Designing a nanobody against a bacterial pyridoxamine 5'-phosphate oxidase N-terminal domain-containing protein

Target sequence: MTAKLKKEIFAYFKQTQPVYLATNDGNEPRVRPVTLIWFEEKFWIATGSSDAKVKQLFSNDNIEFCLPIKDDKNMGYIRGAGIAEIMEDLVTRTKIADNIEFIKHFWQDPSDPDFVLLHIDLQEIEYLPIGQMLATRMKI

Starting nanobody, numbered sequentially along its chain: DVQLVESGGGLVQPGGSLRLSCAASESIFGITAVAWYRQGPGEQRELVAVIFSSGTTNYADSVKGRFTISRDNAKNMVYLLMSNLRPEDTAVYYCNRGLKGPWGQGTQVTVSS

Folding the sequences together gives this model.
């Protein structure tokens, strides 16, 4: 991926924004909206230990998120595919919880055992620019 | 980092019971989850059960009602109590913190008459 194209794509990521996250449940795809966190040039998802998507990641940690993008008239998307990893490091969990406001609404203490922080090890991006007919798929 | 070592496997008859142990090299307090996986002959490794530090547990459908996962933070141990064992439960059992390596050597469970 060229530096220019990477800069264009990554300009769409906000500190927090809704995306659609796909996971695997045996042979069946599952999808739901999640808050994608872009912080310190890494992607994160905060979730609860009893959430169905967490159970699914223990069987298959391959994921893909879809970020719809648009202007007034046209649409595109960014799809990010990779591996979801549980981040157990308390320093990292604390830093994320201190900087991402919605987290403390759900887990006031970053050491809360119900708080699961996922790091997305992004491996591939598919980019459909707004108003285009063809997407480009790129390795990271 | 924490190392996890499996033990407690063996040969049992159908309908029997066995308890597997997963020993941690240091405190499991900071470990979000420990899971048991198994791999039968010629099969892919599959999730059996997971236990979170919160106490939340999940089980594969094939073992629900027969297997119980538990953790003992004071002893740095996670256990898998297997009851009403079937020949299909024959596998090498592994404990791990998720799907990523490294994997231990595992402990063999063989269910045969």
């Amino acid at each position: 991926m060229t530096a220019k194209l990477k800069k264009e794509i990554f300009a769409y990521f906000k500190q927090t924004q809704p995306v659609y996250l796909a996971t695997n449940d045996g042979n069946e795809p599952r999808v739901r909206p999640v808050t994608l966190i872009w912080f310190e040039e890494k992607f994160w998802i905060a979730t609860g230990s009893s959430d169905a998507k967490v159970k699914q990641l223990f069987s298959n940690d391959n994921i893909e998120f879809c970020l719809p993008i648009k202007d007034d008239k046209n649409m595109g998307y960014i799809r990010g595919a990779g591996i979801a990893e549980i981040m157990e490091d308390l320093v990292t969990r604390t830093k994320i919880a201190d900087n991402i406001e919605f987290i403390k609404h759900f887990w006031q203490d970053p050491s809360d055992p119900d708080f699961v922080l996922l790091h997305i090890d992004l491996q591939e991006i598919e980019y459909l620019p707004i108003g285009q007919m063809l997407a480009t798929r790129m390795k990271i | 980092d924490v190392q996890l070592v499996e033990s407690g496997g063996g040969l049992v008859q159908p309908g029997g019971s066995l308890r597997l142990s997963c020993a941690a090299s240091e405190s499991i307090f900071g470990i979000t989850a420990v899971a048991w996986y198994r791999q039968g002959p010629g099969e892919q490794r599959e999730l059996v059960a997971v236990i979170f530090s919160s106490g939340t547990t999940n089980y594969a459908d094939s073992v629900k009602g027969r297997f119980t996962i538990s953790r003992d933070n004071a002893k740095n141990m996670v256990y898998l109590l297997m009851s009403n064992l079937r020949p299909e439960d024959t596998a090498v059992y592994y404990c791990n913190r998720g799907l990523k390596g490294p994997w231990g050597q595992g402990t063999q469970v063989t269910v045969s008459s």

All structures and outcomes described here are computed predictions, not experimental measurements.

1. What happens when the binder's CDR2 takes the mutation T56V? The variant is expected to be a much stronger binder, and it becomes the template for further mutations. Val56 rests against target Ser50, a loop residue, just as Thr56 does. Valine has a methyl where threonine has a hydroxyl, so this spot may prefer a nonpolar group of similar size. The gain comes although binder Ser54 loses its hydrogen bond to target Asp114, and the contacts do not explain its size.

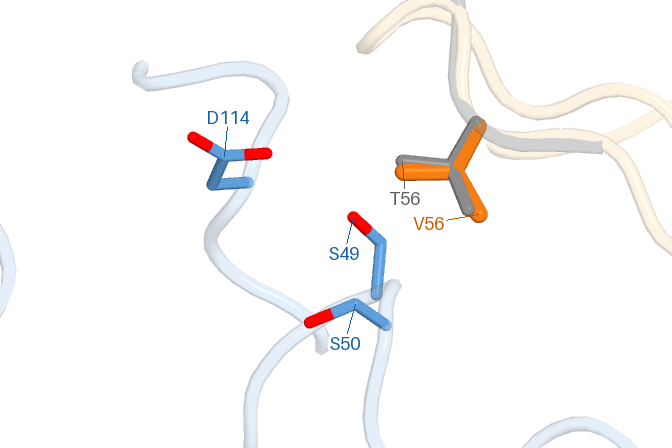
T56V beside target Ser49, Ser50 and Asp114, with the old side chain in gray, the new one in orange and target residues in blue. Dashes in these pictures mark polar contacts in a single prediction; a bond that most other predictions lack is treated as absent in the text.

2. How does the template respond to T32A in CDR1 together with F52Y in CDR2? The pair is predicted to impair binding severely and is dropped. In the template, Thr32 touches target Ile86 and Glu88, with a backbone hydrogen bond to the latter, while binder Phe52 lies against target Ser49, Val54 and Phe58. The variant cannot be placed reliably on the target, and this result alone cannot divide the blame.

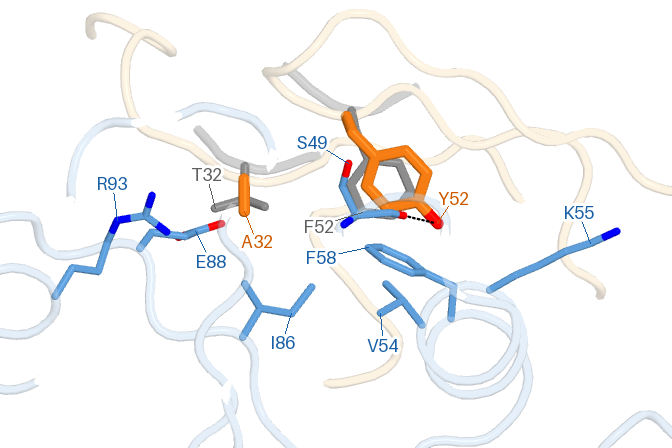
F52Y and T32A with target Ser49, Val54, Phe58, Ile86 and Glu88.

3. What does F52Y do by itself? It is expected to give a much weaker binder, so Phe52 stays. Again no dependable bound structure emerges. Tyrosine adds only a hydroxyl, which suggests that the surface around target Val54 and Phe58 lacks either the room or a polar partner for it. This mutation is enough to account for a loss like the previous one, leaving the effect of T32A unknown.

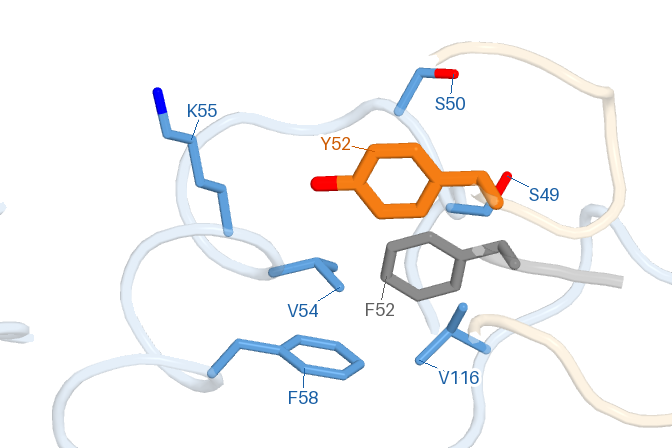
F52Y among target Ser49, Val54, Lys55, Phe58 and Val116.

4. What follows from combining R97A and L99F in CDR3? Binding is predicted to be greatly impaired, and the template is unchanged. Ala97 gives up the salt bridge from Arg97 to target Glu88, and binder Thr32 stops packing against that glutamate. Phe99 keeps leucine's contacts with target Phe58 and Asp61, leaves Ser59 and Asn60, and reaches Leu57, Ala84, Glu85, Ile86 and Leu118. The lost charge pair is a plausible cause, though the larger ring may also disturb the fit.

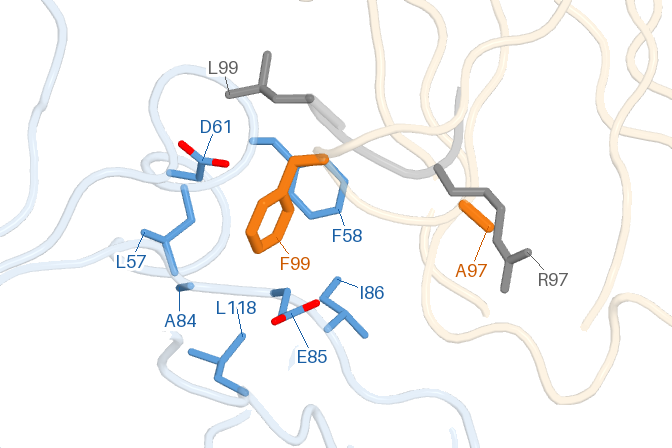
L99F and R97A with target Leu57, Phe58, Asp61, Ile86 and Leu118.

5. How does T32S in CDR1 fare alongside G98P in CDR3? This variant is expected to be a far weaker binder and is set aside. Its position on the target is too uncertain to read contacts from. Serine removes a methyl from a side chain that meets target Ile86 and Glu88, and proline constrains the backbone where binder Gly98 only grazes target Phe58. CDR3 may need glycine's flexibility, but neither mutation is isolated.

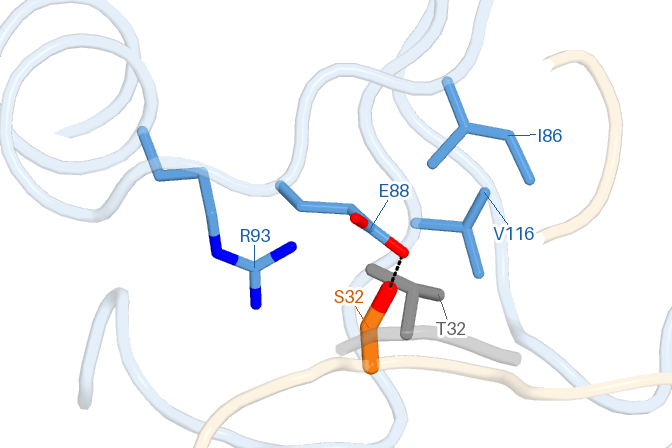
T32S near target Ile86, Glu88, Arg93 and Val116.

6. What if T32I in CDR1 is paired with K100R in CDR3? Together they are predicted to improve binding, and both enter the template. Ile32 preserves the contacts with target Ile86 and Glu88, including the backbone hydrogen bond, while offering more nonpolar surface. Binder Lys100 forms a salt bridge with target Glu85, whereas Arg100 pairs with target Asp61 and lies against target Ile83. Either the added packing or the new charge partner could supply the gain.

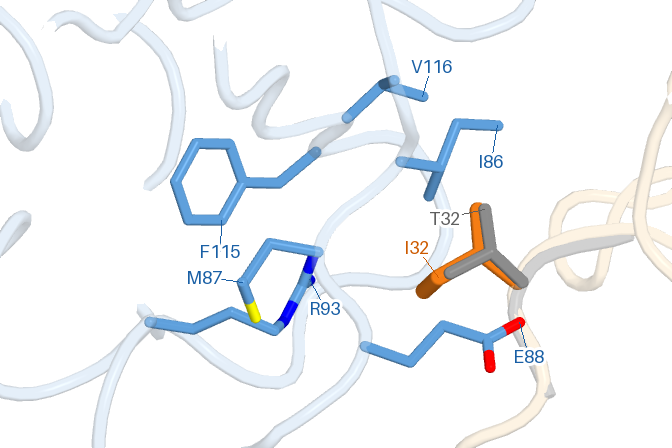
T32I with target Ile86, Met87, Glu88, Arg93 and Val116.

7. What is the effect of S53A in CDR2 plus R97W in CDR3? A much weaker binder is expected, so neither is kept. Ala53 touches target Pro113 but cannot make serine's hydrogen bond to its backbone. Trp97 leans on target Glu88 without balancing its charge as arginine does. Binder Leu99 also shifts from target Ser59 and Asn60 toward Leu57 and Ile86. As in variant 4, a large loss accompanies removal of Arg97, which points toward its salt bridge.

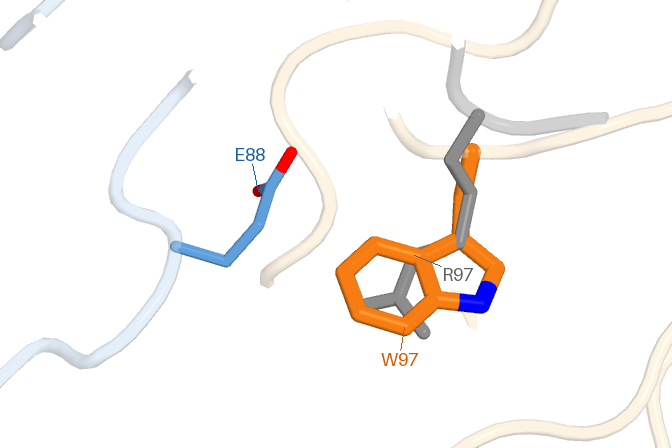
R97W next to target Glu88.

8. Does it matter if I32T restores the original CDR1 residue while L99Y alters CDR3? Predicted binding is about the same, and the template keeps Ile32 and Leu99. Thr32 adds a hydrogen bond to target Glu88, and Tyr99 covers the same stretch as leucine, target Phe58 through Asp61. Binder Tyr37 and Arg100 gain packing against target Phe58 and Asp61, respectively. Position 99 can apparently hold a ring, although the mutations might offset each other.

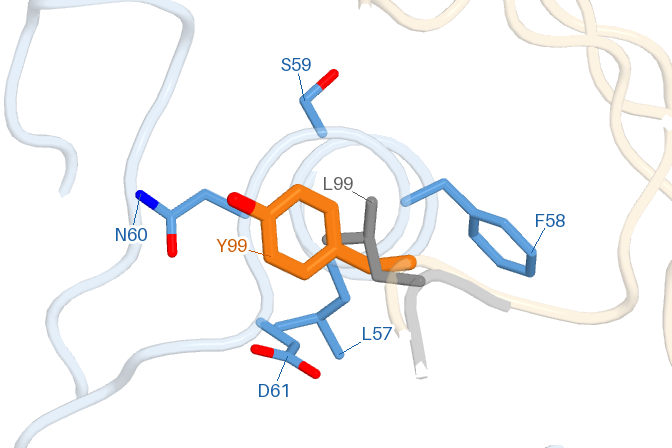
L99Y along target Leu57, Phe58, Ser59, Asn60 and Asp61.

9. What comes of A35E in CDR1 with S54T in CDR2? They are predicted to impair binding sharply and are discarded. In the template, Ala35 sits against target Phe58, and Ser54 hydrogen-bonds to target Ser49 while touching Pro113. No trustworthy arrangement is found for the variant. Forcing a larger, charged side chain against the phenyl ring is a likely cost, but threonine's extra methyl could also crowd its neighbours.

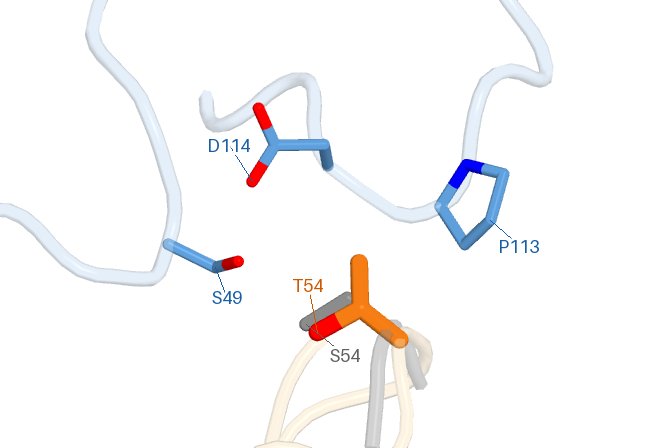
S54T, with the variant laid onto the earlier design's pose, beside target Ser49, Pro113 and Asp114.

10. How does the single CDR1 mutation A33L turn out? The variant is expected to be a much weaker binder, and Ala33 remains. Leu33 still meets target Phe58 and also reaches Ile86. However, binder Ile32 loses both its contact with target Ile86 and its backbone hydrogen bond to target Glu88, and binder Ala35 parts from target Phe58. Leucine seems to wedge CDR1 out of place, which new contacts elsewhere do not make up for.

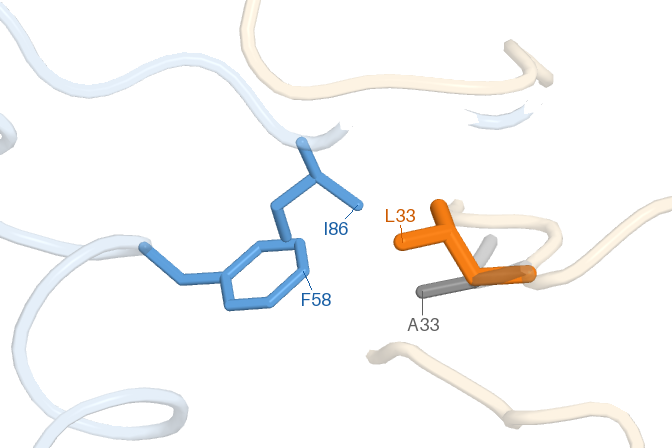
A33L with target Phe58 and Ile86.

11. What does S53N change in CDR2? It is predicted to leave binding essentially unchanged, so the template stands. The hydrogen bond from binder Ser53 to the backbone of target Pro113 gives way to simple contact between Asn53 and that proline. The bond therefore looks dispensable, which strengthens the suspicion that R97W is the costly mutation in variant 7.

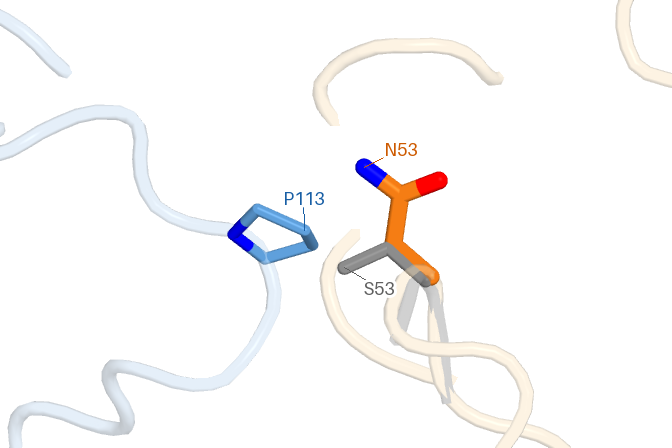
S53N beside target Pro113.

12. What happens when I31S in CDR1 accompanies F52Y in CDR2? The combination is predicted to impair binding heavily and is not retained. Ser31 makes a hydrogen bond to target Glu88, which Ile31 hardly reaches. Tyr52 stays against target Ser49 and Val54 but loses phenylalanine's contact with target Phe58. Since F52Y is also damaging alone, separation of these aromatic rings is a reasonable explanation.

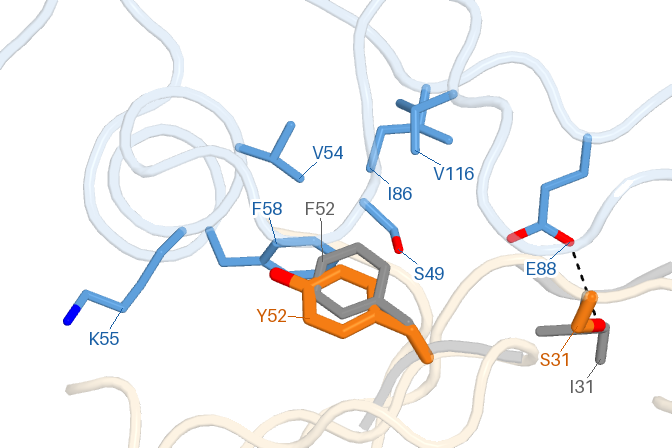
F52Y and I31S with target Ser49, Val54, Phe58 and Glu88.

13. Where do F29S in CDR1 and L99I in CDR3 lead? The result is expected to be a stronger binder and becomes the template. Neither Phe29 nor Ser29 makes lasting contact with the target. Ile99 holds on to target Phe58, Ser59 and Asp61 but releases Asn60, and binder Arg100 now packs against its charge partner, target Asp61. Isoleucine's branching may seat CDR3 better, although an indirect effect of Ser29 cannot be excluded.

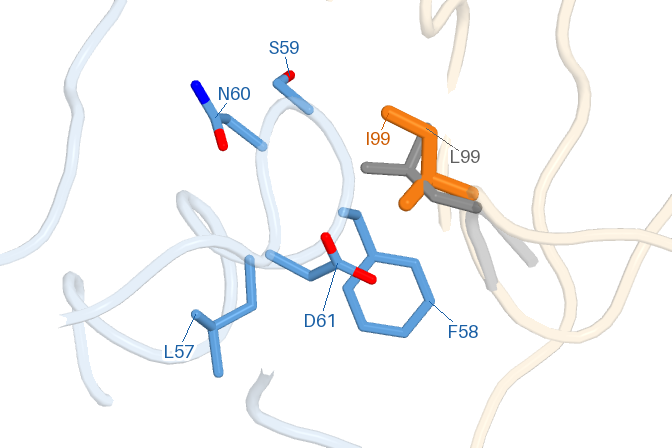
L99I alongside target Leu57, Phe58, Ser59, Asn60 and Asp61.

14. How do the adjacent CDR2 mutations F52K and S53M affect the design? A far weaker binder is expected, and both are dropped. Lys52 touches target Ser49 and hydrogen-bonds to its backbone, but abandons Val54 and Phe58. Met53 settles against target Pro113, which Ser53 now only brushes, and binder Ile99 loses target Phe58. In line with the tyrosine variants, the likeliest cause is that a polar group cannot replace the nonpolar packing of Phe52.

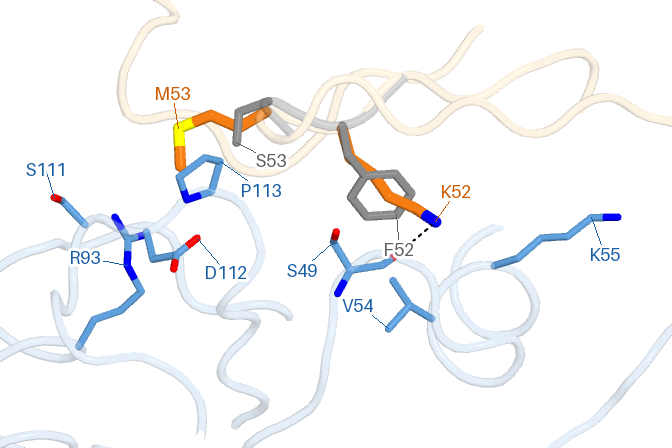
F52K and S53M among target Ser49, Val54, Lys55 and Pro113.

15. What about A35P in CDR1 combined with N58D in CDR2? Little change in binding is predicted, and neither is adopted. Pro35 keeps alanine's contact with target Phe58, suggesting that a compact nonpolar residue fits here. Binder Asp58 lies against target Lys55 as Asn58 does, with no salt bridge despite the opposite charges. Binder Leu47 also reaches that lysine, and binder Ser53 regains its hydrogen bond to target Pro113, without evident benefit.

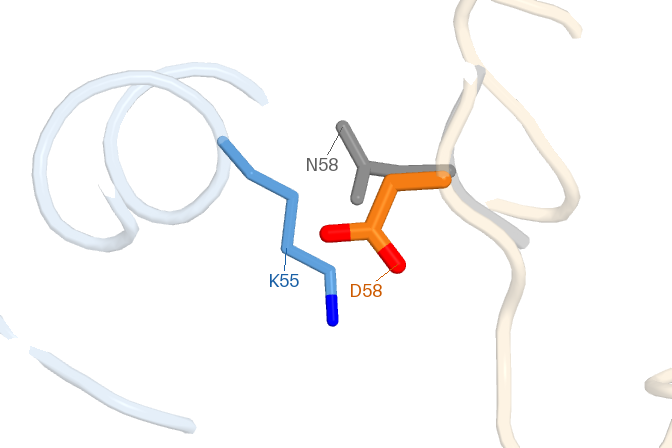
N58D next to target Lys55.

16. What results from G30F in CDR1 together with S53N in CDR2? The variant is expected to bind about as well as the template, which is retained. Like glycine, Phe30 only skims target Glu88, so its ring adds almost nothing to the interface. Asn53 rests on target Pro113, as in variant 11. Both positions appear to lie at a tolerant edge of the site.

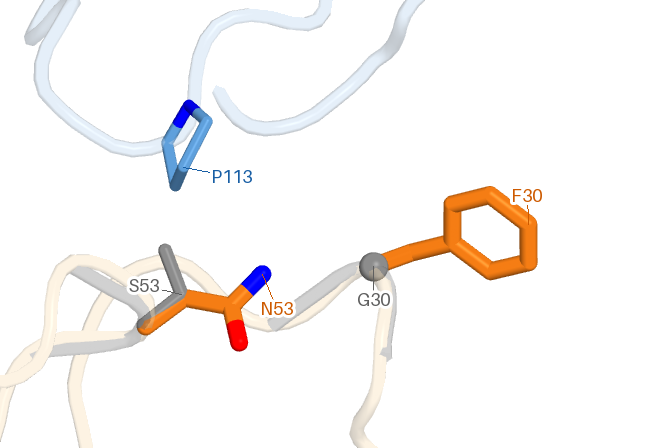
S53N and G30F with target Pro113.

17. How does the template take I99D in CDR3? This mutation is predicted to impair binding greatly, so Ile99 stays. The packing against target Phe58, Ser59 and Asp61 disappears, and the new carboxylate sits close to that of Asp61. Repulsion, added to the lost packing, probably explains why aspartate fares badly where uncharged leucine, isoleucine and tyrosine are accommodated.

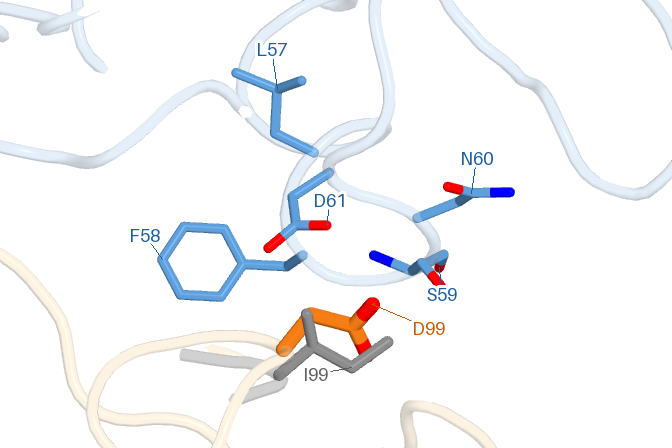
I99D near target Phe58, Ser59, Asn60 and Asp61.

18. What does I32Q do in CDR1? Predicted binding stays about level, and the template keeps Ile32. Gln32 retains the contact and backbone hydrogen bond with target Glu88, trades target Ile86 for Val116, and hydrogen-bonds to target Arg93 and the backbones of Pro113 and Phe115. Binder Ile99 meanwhile loses target Phe58. The new bonds may only repay the lost packing and the cost of stripping water from an amide.

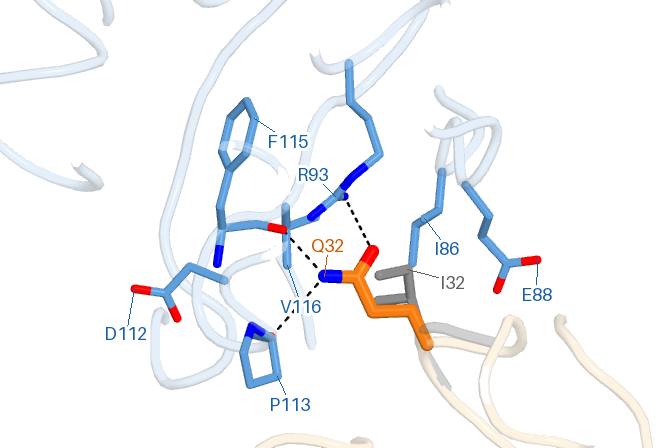
I32Q among target Ile86, Glu88, Arg93, Pro113, Phe115 and Val116.

The best design overall is variant 13, which carries F29S, T32I, T56V, L99I and K100R. Its interface is modelled with confidence, and it is expected to be a much stronger binder than the starting nanobody.

Final sequence: DVQLVESGGGLVQPGGSLRLSCAASESISGIIAVAWYRQGPGEQRELVAVIFSSGVTNYADSVKGRFTISRDNAKNMVYLLMSNLRPEDTAVYYCNRGIRGPWGQGTQVTVSS

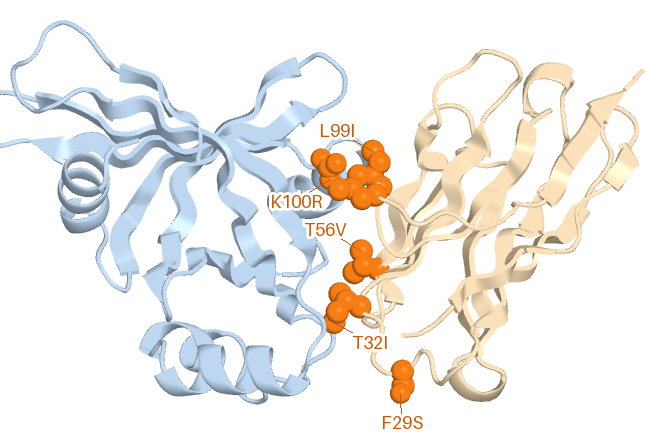
The whole final complex, with the target in pale blue, the binder in pale orange and the side chains that differ from the start as orange spheres.

The predictions favor a binder that surrounds Phe58, on a target helix, with closely fitting nonpolar side chains. Binder Ala33, Ala35, Leu47, Val50, Phe52 and Ile99 provide them, while Tyr37 hydrogen-bonds to that residue's backbone. Position 52 does best with phenylalanine, position 33 with a small residue and position 35 apparently with a compact, uncharged one. At position 56, valine in place of threonine is the only gain traced to a single mutation.

Around this core, the favored design meets target Glu88 and Asp61 with binder Arg97 and Arg100, though neither arginine is tested alone. Binder position 32 accepts isoleucine, threonine or glutamine, each keeping the backbone hydrogen bond to target Glu88, and positions 30 and 53 allow some variation. The predictions argue against tyrosine or lysine at 52, bulk at 33 and negative charge at 99. Less certainly, because the mutations come in pairs, they also discourage glutamate at 35, proline at 98 and removal of Arg97.